# Nanobody mutations against a bacterial polymerase nucleotidyl transferase domain-containing protein

Target sequence: MKTSIDKAREYADVLRTKLGARLMSVVLFGSQARGDAREGSDYDFLVVVDKRTQDVREAVLDAGVEMLNRYDQLFGALLYSEAEWQESRRFPIGWNIQREGIVL

Starting nanobody, numbered sequentially along the chain: DVQLVESGGGLVQPGGSLRLSCAASGRTFSKYYMGWFRQAPGKEREFVVAITSDGNTYDAVSLEGRFTISRDNAKNTVYLQINSLRPEDTAVYYCASLLYIPADLSEVEEGAAYWGQGTLVTVSS

This is the structural model for those sequences.
């Protein structure tokens, strides 16, 4: 039996396998992180990488497809480089993720 | 399998408004991240607006807020409201499902997994 957090960790593990050292952080946020998700709700992640190169973009796309195939649920991501994330922390989206997010 | 079908395009006059629809079919589609893109003749396809599963919207800065995305999950449909239409808005409009949204909104297309066939909007000069 898999919980919401178990599936979220599985997505993070798929990302780590594909990205290795390029992956800086994975943070679950949104309804799954708050605990108010309904059955079948999508997952929302902040995915921070060193740089958003072609191979990184392809890996993140492939990770999302793998999870969609496994669970028929969207594991959606906001994909940021580390520099882009540092800029975004000063805005409401950054505040919400920092407040409610679960670092995986 | 996910299918996206756009509709609502047509001929409109400058200053007018138009609402496009994107009907989705397939299991569990109702909460995908969704986006609208457009391609004017002779130009590259460009991002217009996107909506996440939790309702946050992201729009291209150059479009001055004239484009509004909304969704009706019960109908598996996403809408694009276009106001104050200009001749340069003439394009084929596409909806897409997105697996991710990058920080640089000029590059949102990189996250698209499934695309519709497009619907033509013509704004007469």
């Amino acid at each position: 039996m898999k919980t919401s957090i178990d599936k979220a960790r599985e997505y993070a593990d798929v990302l780590r396998t594909k990205l290795g050292a390029r992956l800086m952080s994975v943070v679950l946020f949104g309804s799954q992180a708050r605990g108010d998700a309904r059955e079948g709700s999508d997952y929302d992640f902040l995915v921070v990488v060193d740089k958003r190169t072609q191979d990184v973009r392809e890996a993140v796309l492939d990770a999302g497809v793998e999870m969609l195939n496994r669970y028929d649920q969207l594991f959606g991501a906001l994909l940021y480089s580390e520099a882009e994330w540092q800029e975004s922390r000063r805005f409401p989206i950054g505040w919400n993720i920092q407040r409610e997010g679960i670092v995986l | 399998d996910v299918q996206l079908v756009e509709s609502g395009g047509g001929l409109v006059q400058p200053g007018g408004s138009l609402r496009l629809s994107c009907a989705a079919s397939g299991r569990t589609f109702s909460k995908y991240y969704m986006g609208w893109f457009r391609q004017a003749p002779g130009k590259e396809r460009e991002f217009v607006v996107a909506i996440t599963s939790d309702g946050n919207t992201y729009d291209a800065v150059s479009l001055e807020g004239r484009f509004t995305i909304s969704r009706d999950n019960a109908k598996n449909t996403v809408y694009l409201q276009i106001n104050s239409l200009r001749p340069e808005d003439t394009a084929v409009y596409y909806c897409a499902s997105l697996l991710y949204i990058p920080a640089d909104l000029s590059e949102v297309e990189e996250g698209a997994a499934y695309w519709g066939q497009g619907t033509l909007v013509t704004v007469s000069s």

All structures and binding outcomes here are computed predictions, not measurements.

## Round 1: Y100F

Problem: Characterise the effect of the binder's CDR3 mutation Y100F on binding.

Solution: Favourable: predicted binding improves. The ring keeps target V60, L61, A77 and L79 and also reaches R57. Shedding the hydroxyl probably suits this largely nonpolar patch. This design becomes the parent, the base for further mutations.

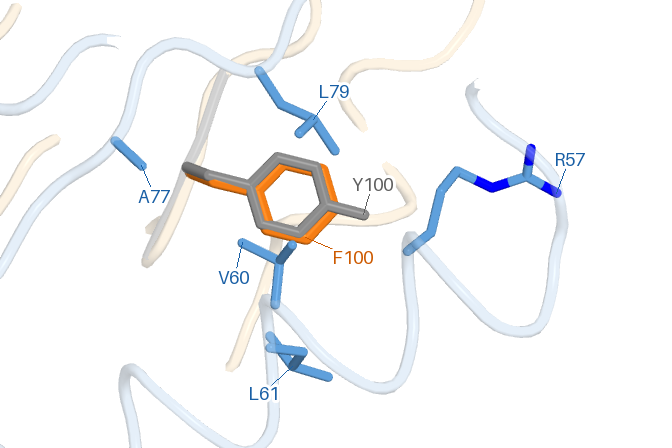
Y100F, old side chain gray and new orange, with target R57, V60, L61, A77 and L79 in blue. Here and below, any dashes link polar atoms that lie close in one sampled model; the description keeps to bonds found in a majority of the models.

## Round 2: F29L, Y33N, A103R, E107D

Problem: After these mutations, how well does the nanobody bind?

Solution: Probably far less well, so the parent stays. In the parent, binder Y33 hydrogen-bonds to target D44, and binder E107 pairs with target R52 and R57. Shorter side chains may fall short of these partners, but the mutant cannot be placed reliably.

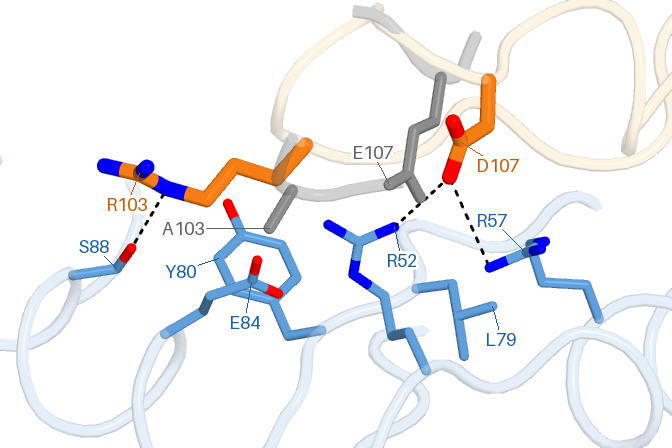
A103R and E107D with target R52, R57, Y80 and E84.

## Round 3: T28W, Y32H, L99R, D104E

Problem: True or false: these mutations strengthen binding.

Solution: False; predicted binding gets far weaker, and they are discarded. No dependable complex emerges. Binder L99 had rested against target L61, G64 and V65, a plausibly poor home for charged arginine, though the other mutations may share the blame.

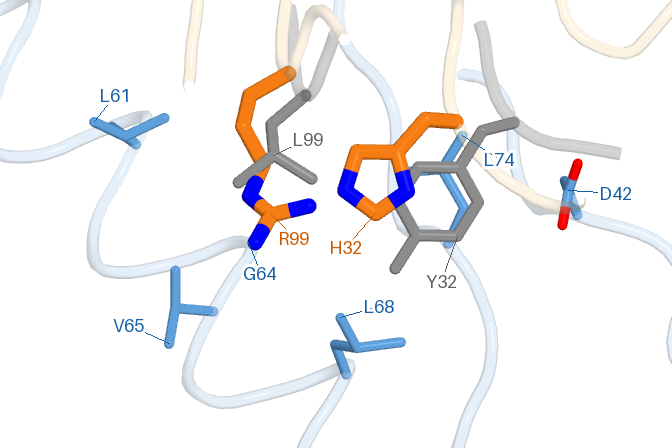
L99R and Y32H with target L61, G64, V65, L68 and L74.

## Round 4: T28D, Y33L, Y58A, F100I

Problem: Do these mutations make the binder–target association less stable?

Solution: Yes, much less stable in the model, so the parent stands. The binder loses aromatic rings at 33, 58 and 100, along with the group that bonded to target D44. Without a trustworthy structure, the cause remains uncertain.

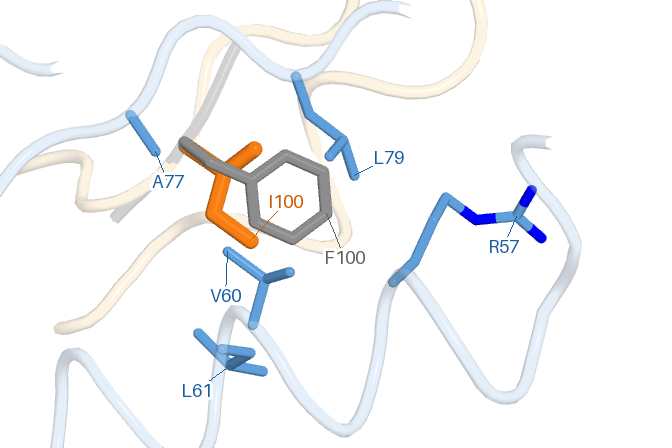
F100I with target R57, V60, L61, A77 and L79.

## Round 5: F100Y, P102A, A103G, A113L

Problem: Characterise the effect of these CDR3 mutations.

Solution: Favourable: computed binding improves, giving a new parent. Binder G103 gives up target Y80 and E84 but keeps its backbone bond to L79. Binder A102 eases off target R52, and binder Y100 off target R57. Meanwhile, binder L113 grazes target V65, and binder K31 gains a salt bridge and hydrogen bond to target D72. The loop may settle differently, but no mutation can be credited alone.

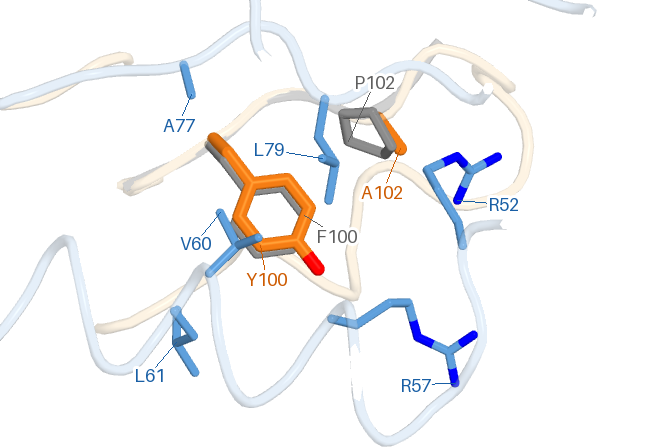
F100Y and P102A with target R52, R57, V60, L61 and L79.

## Round 6: D104G, E107H

Problem: After this CDR3 pair, how well does the nanobody bind?

Solution: Probably less well, and the pair is dropped. D104G removes a negative charge near target E84, but binder positions 107 and 110 both lose salt bridges to target R52, as binder K31 does to target D72. A new hydrogen bond from binder S106 to target R52 apparently cannot compensate.

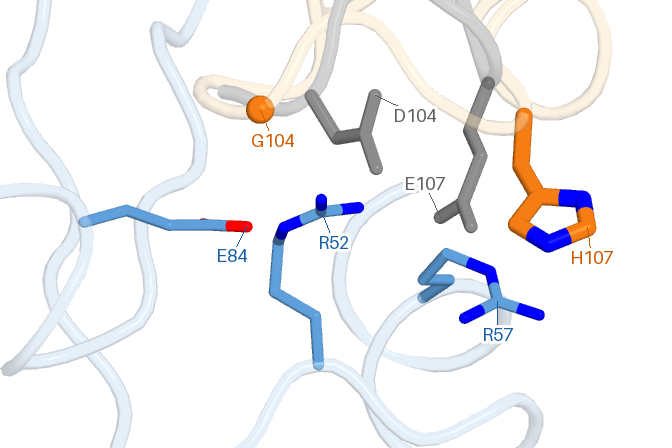
D104G and E107H with target R52, R57 and E84.

## Round 7: Y100R

Problem: True or false: Y100R strengthens binding.

Solution: False; modelled binding gets far weaker, so tyrosine stays. No reliable bound arrangement is found. The ring had covered target V60, L61, A77 and L79, and burying a charge there is probably costly.

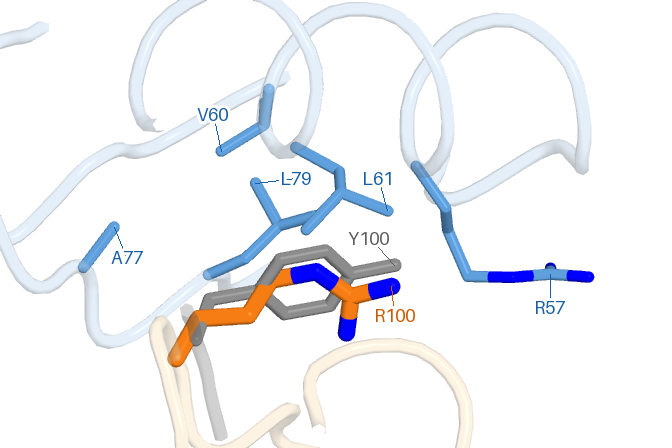
Y100R with target V60, L61, A77 and L79.

## Round 8: E107Q

Problem: Does E107Q make the association less stable?

Solution: No, predicted stability is about the same, and the parent is retained. The salt bridge to target R52 becomes a hydrogen bond, suggesting that a neutral polar partner suffices here.

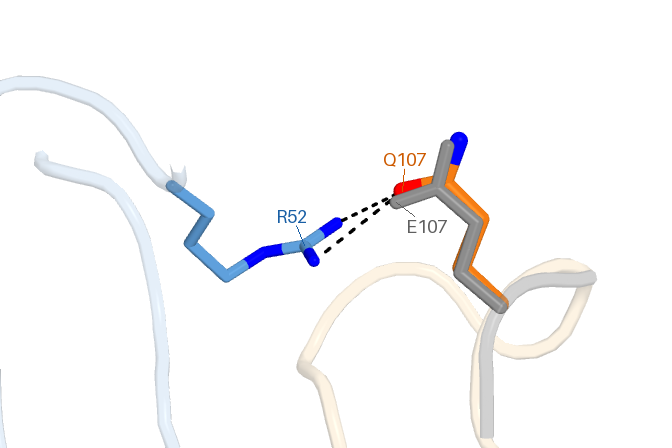
E107Q with target R52.

## Round 9: Y58F, L99I

Problem: Characterise the effect of Y58F with L99I.

Solution: Favourable: binding is expected to improve, and both join the parent. In CDR2, F58 settles against target L78, which tyrosine only brushed. Binder I99 keeps target L61 and the backbone bond to A77 while adding G64. Binder D54 gains a salt bridge to target R34, although binder K31 and E110 lose theirs to target D72 and R52. Snugger nonpolar packing may explain the joint gain.

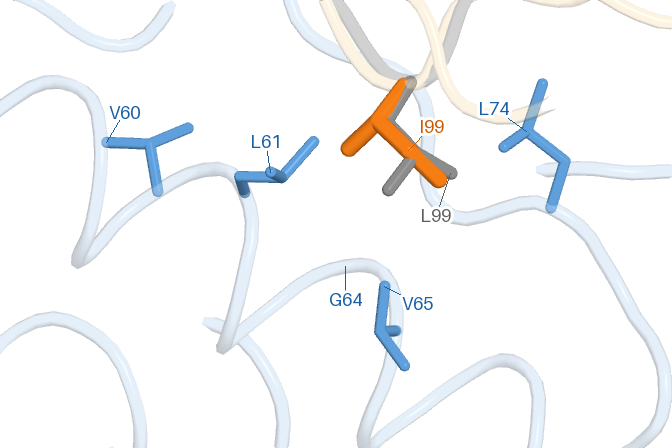
L99I with target L61, G64 and V65.

## Round 10: Y100R

Problem: After Y100R in this newer parent, how well does the nanobody bind?

Solution: Probably far less well, so it is rejected. Arginine hydrogen-bonds to the backbone of target R57 but loses L61. That bond seemingly cannot repay placing a positive charge on a hydrophobic patch beside another arginine.

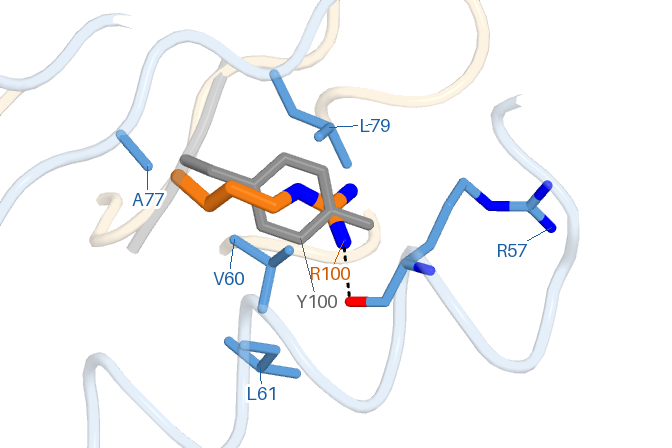
Y100R with target R57, V60, L61, A77 and L79.

## Round 11: Y32S, S53T, Y100F, V108T

Problem: True or false: this combination strengthens binding.

Solution: True, predicted binding improves, making this the parent. In CDR2, T53 lies against target D42 and hydrogen-bonds to D44, whereas serine bonded to D42. Binder S32 still touches target L74, binder T108 makes no lasting contact, and binder E107 gains a salt bridge to target R57. Y100F helped alone earlier and may contribute, despite losing target L61 here.

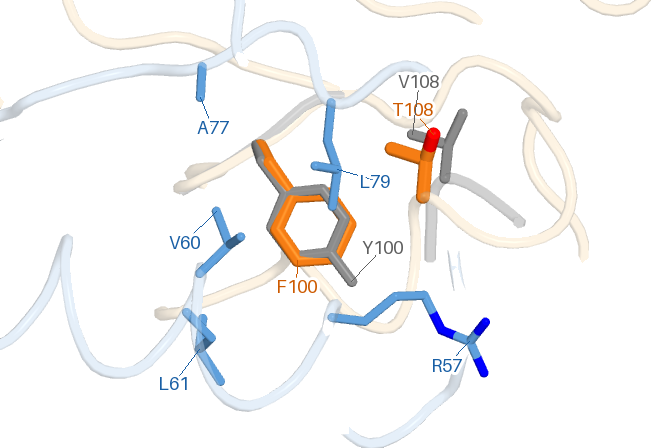
Y100F and V108T with target R57, V60, A77 and L79.

## Round 12: Y33W, G103Y

Problem: Do these mutations make the association less stable?

Solution: No, computed stability is about the same, and the parent is unchanged. Binder W33 keeps the hydrogen bond to target D44 and adds L74 and L78; binder Y103 adds target R52, Y80 and E84. The contacts do not explain why this extra packing brings no gain.

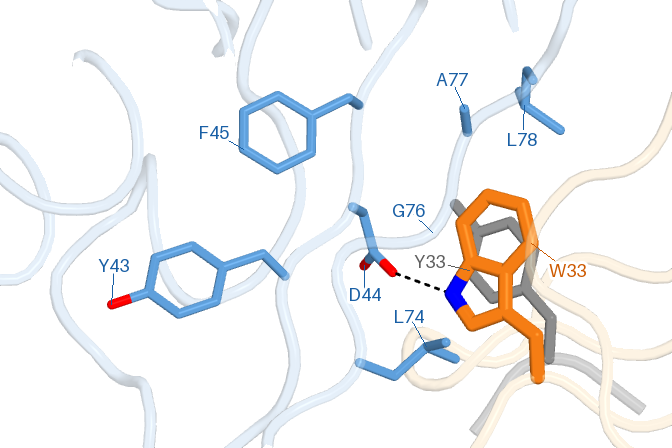
Y33W with target D44, L74, G76, A77 and L78.

## Round 13: R27K, T53N, I99T, F100M

Problem: Characterise the effect of these mutations.

Solution: Unfavourable: predicted binding suffers, so none is kept. R27K loses the salt bridge to target D72, and T53N trades target D42 and D44 for a bond to the Y43 backbone. I99T gives up target G64, while F100M gives up target V60 and A77. Thinner hydrophobic coverage is one likely contributor.

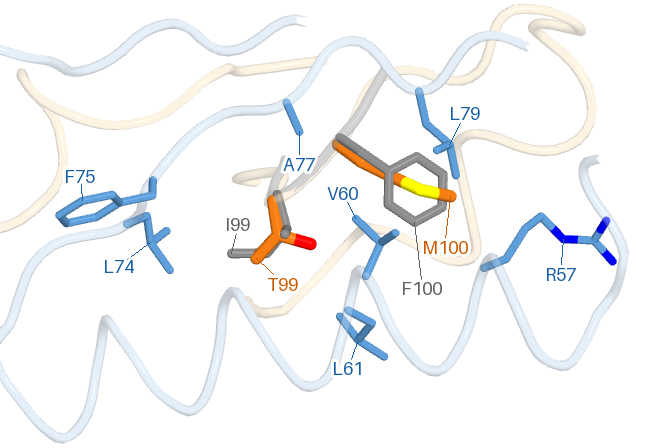
I99T and F100M with target R57, V60, L61, A77 and L79.

## Round 14: F29V, K31Y, D54Y, I101Y

Problem: After these mutations, how well does the nanobody bind?

Solution: Probably far less well, leaving the parent in place. Binder Y54 spreads over target F29, G30, I93 and N96 and hydrogen-bonds to target R34 and E100, but the R34 salt bridge disappears. Binder positions 29 and 32 loosen from target L74, and binder F58 leaves target L78. The added bulk may disturb the existing fit.

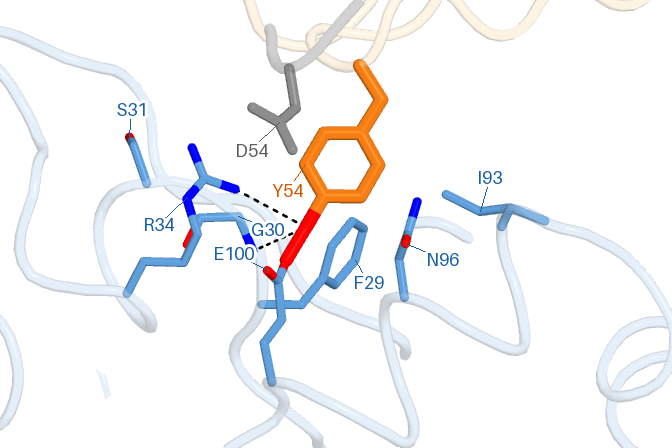
D54Y with target F29, G30, R34, I93, N96 and E100.

## Round 15: Y33V, I99L, G103R, G111N

Problem: True or false: this set strengthens binding.

Solution: False; modelled binding gets far weaker, and the set is discarded. Y33V loses the hydrogen bond to target D44 and the packing against D44, G76 and A77. This may outweigh binder R103's new contacts with target Y80, E84 and S88, though no mutation is isolated.

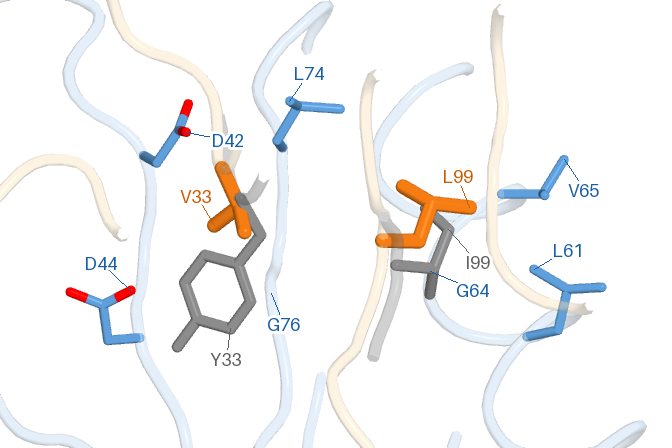
I99L and Y33V with target D44, L61, G64, L74 and G76.

## Round 16: S32Y, F58Y, I99L, G103F

Problem: Do these mutations make the association less stable?

Solution: Yes, it is predicted to be less stable, so the parent remains. Binder Y58 only skims target L78, binder Y33 loses packing against target D44 and A77, and binder D54 loses its bridge to target R34. These losses apparently outweigh gains such as binder L99 reaching target V65 and binder F103 reaching target Y80 and E84.

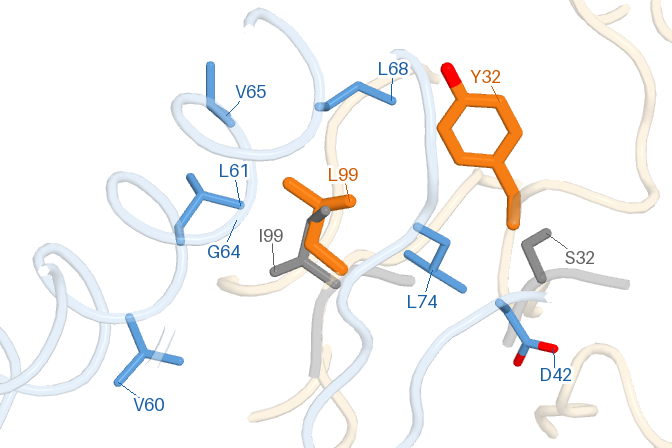
I99L and S32Y with target L61, G64, V65, L68 and L74.

## Round 17: E110W

Problem: Characterise the effect of E110W in CDR3.

Solution: Neutral: computed binding is essentially unaltered, and glutamate stays. Tryptophan still leans on target R57 without the salt bridge, suggesting that this charge pair is dispensable.

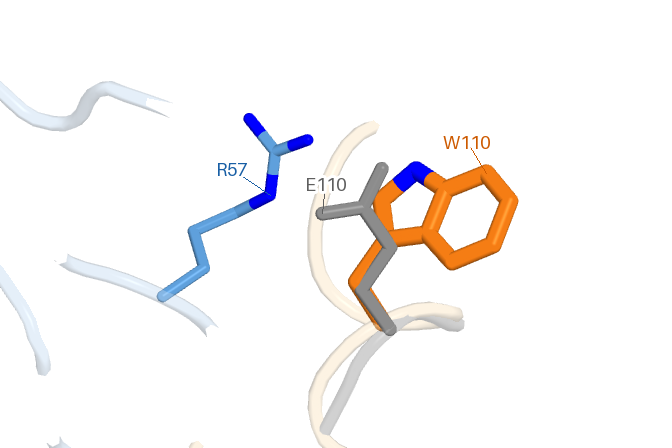
E110W with target R57.

## Round 18: D104E

Problem: After D104E, how well does the nanobody bind?

Solution: Probably about as well as before, so the parent is kept. Either acid only brushes target R52 and E84, which may be why extra length matters little.

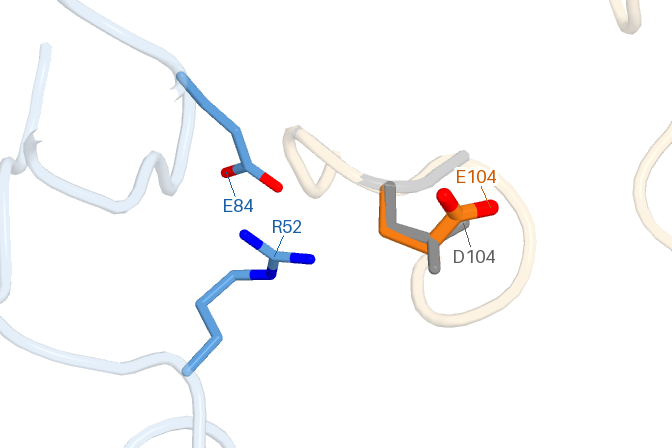
D104E with target R52 and E84.

## Y32S, S53T, Y58F, L99I, Y100F, P102A, A103G, V108T and A113L together

The best design comes from round 11 and is predicted to bind far better than the starting nanobody.

Final sequence: DVQLVESGGGLVQPGGSLRLSCAASGRTFSKSYMGWFRQAPGKEREFVVAITTDGNTFDAVSLEGRFTISRDNAKNTVYLQINSLRPEDTAVYYCASLIFIAGDLSETEEGALYWGQGTLVTVSS

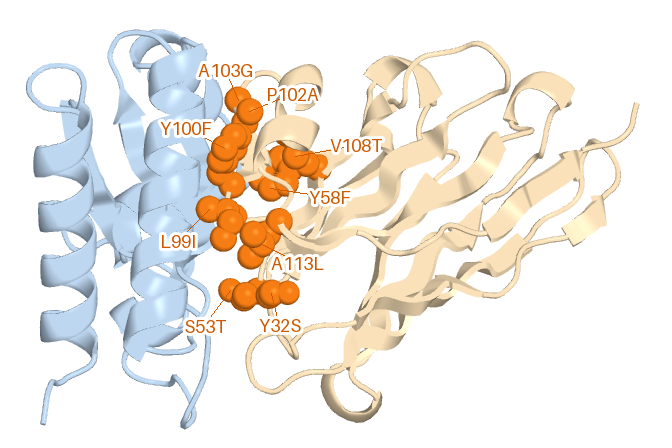
The final complex, target pale blue and binder pale orange, with side chains that differ from the start as orange spheres.

## What this target wants

The predictions favor a CDR3 whose backbone at 99, 101 and 103 pairs with the target strand at A77 and L79. Hydrophobic side chains suit the neighbouring target helix around V60, L61 and G64: phenylalanine at binder 100 has the most direct support, and isoleucine fits at 99.

Grouped mutations more tentatively favor an aromatic hydrogen-bond donor at binder 33 and threonine at 53, both facing target D44, and phenylalanine at 58 against target L78. They also support keeping the salt bridges from binder R27 and D54 to target D72 and R34. Binder 107 tolerates glutamine and 110 tryptophan, each tested alone.

Above all, the predictions disfavor arginine at binder 100. Designs with smaller, nonaromatic residues at 33 also fare badly, and none that adds bulk at 54 or 103 improves predicted binding, even where it gains contacts.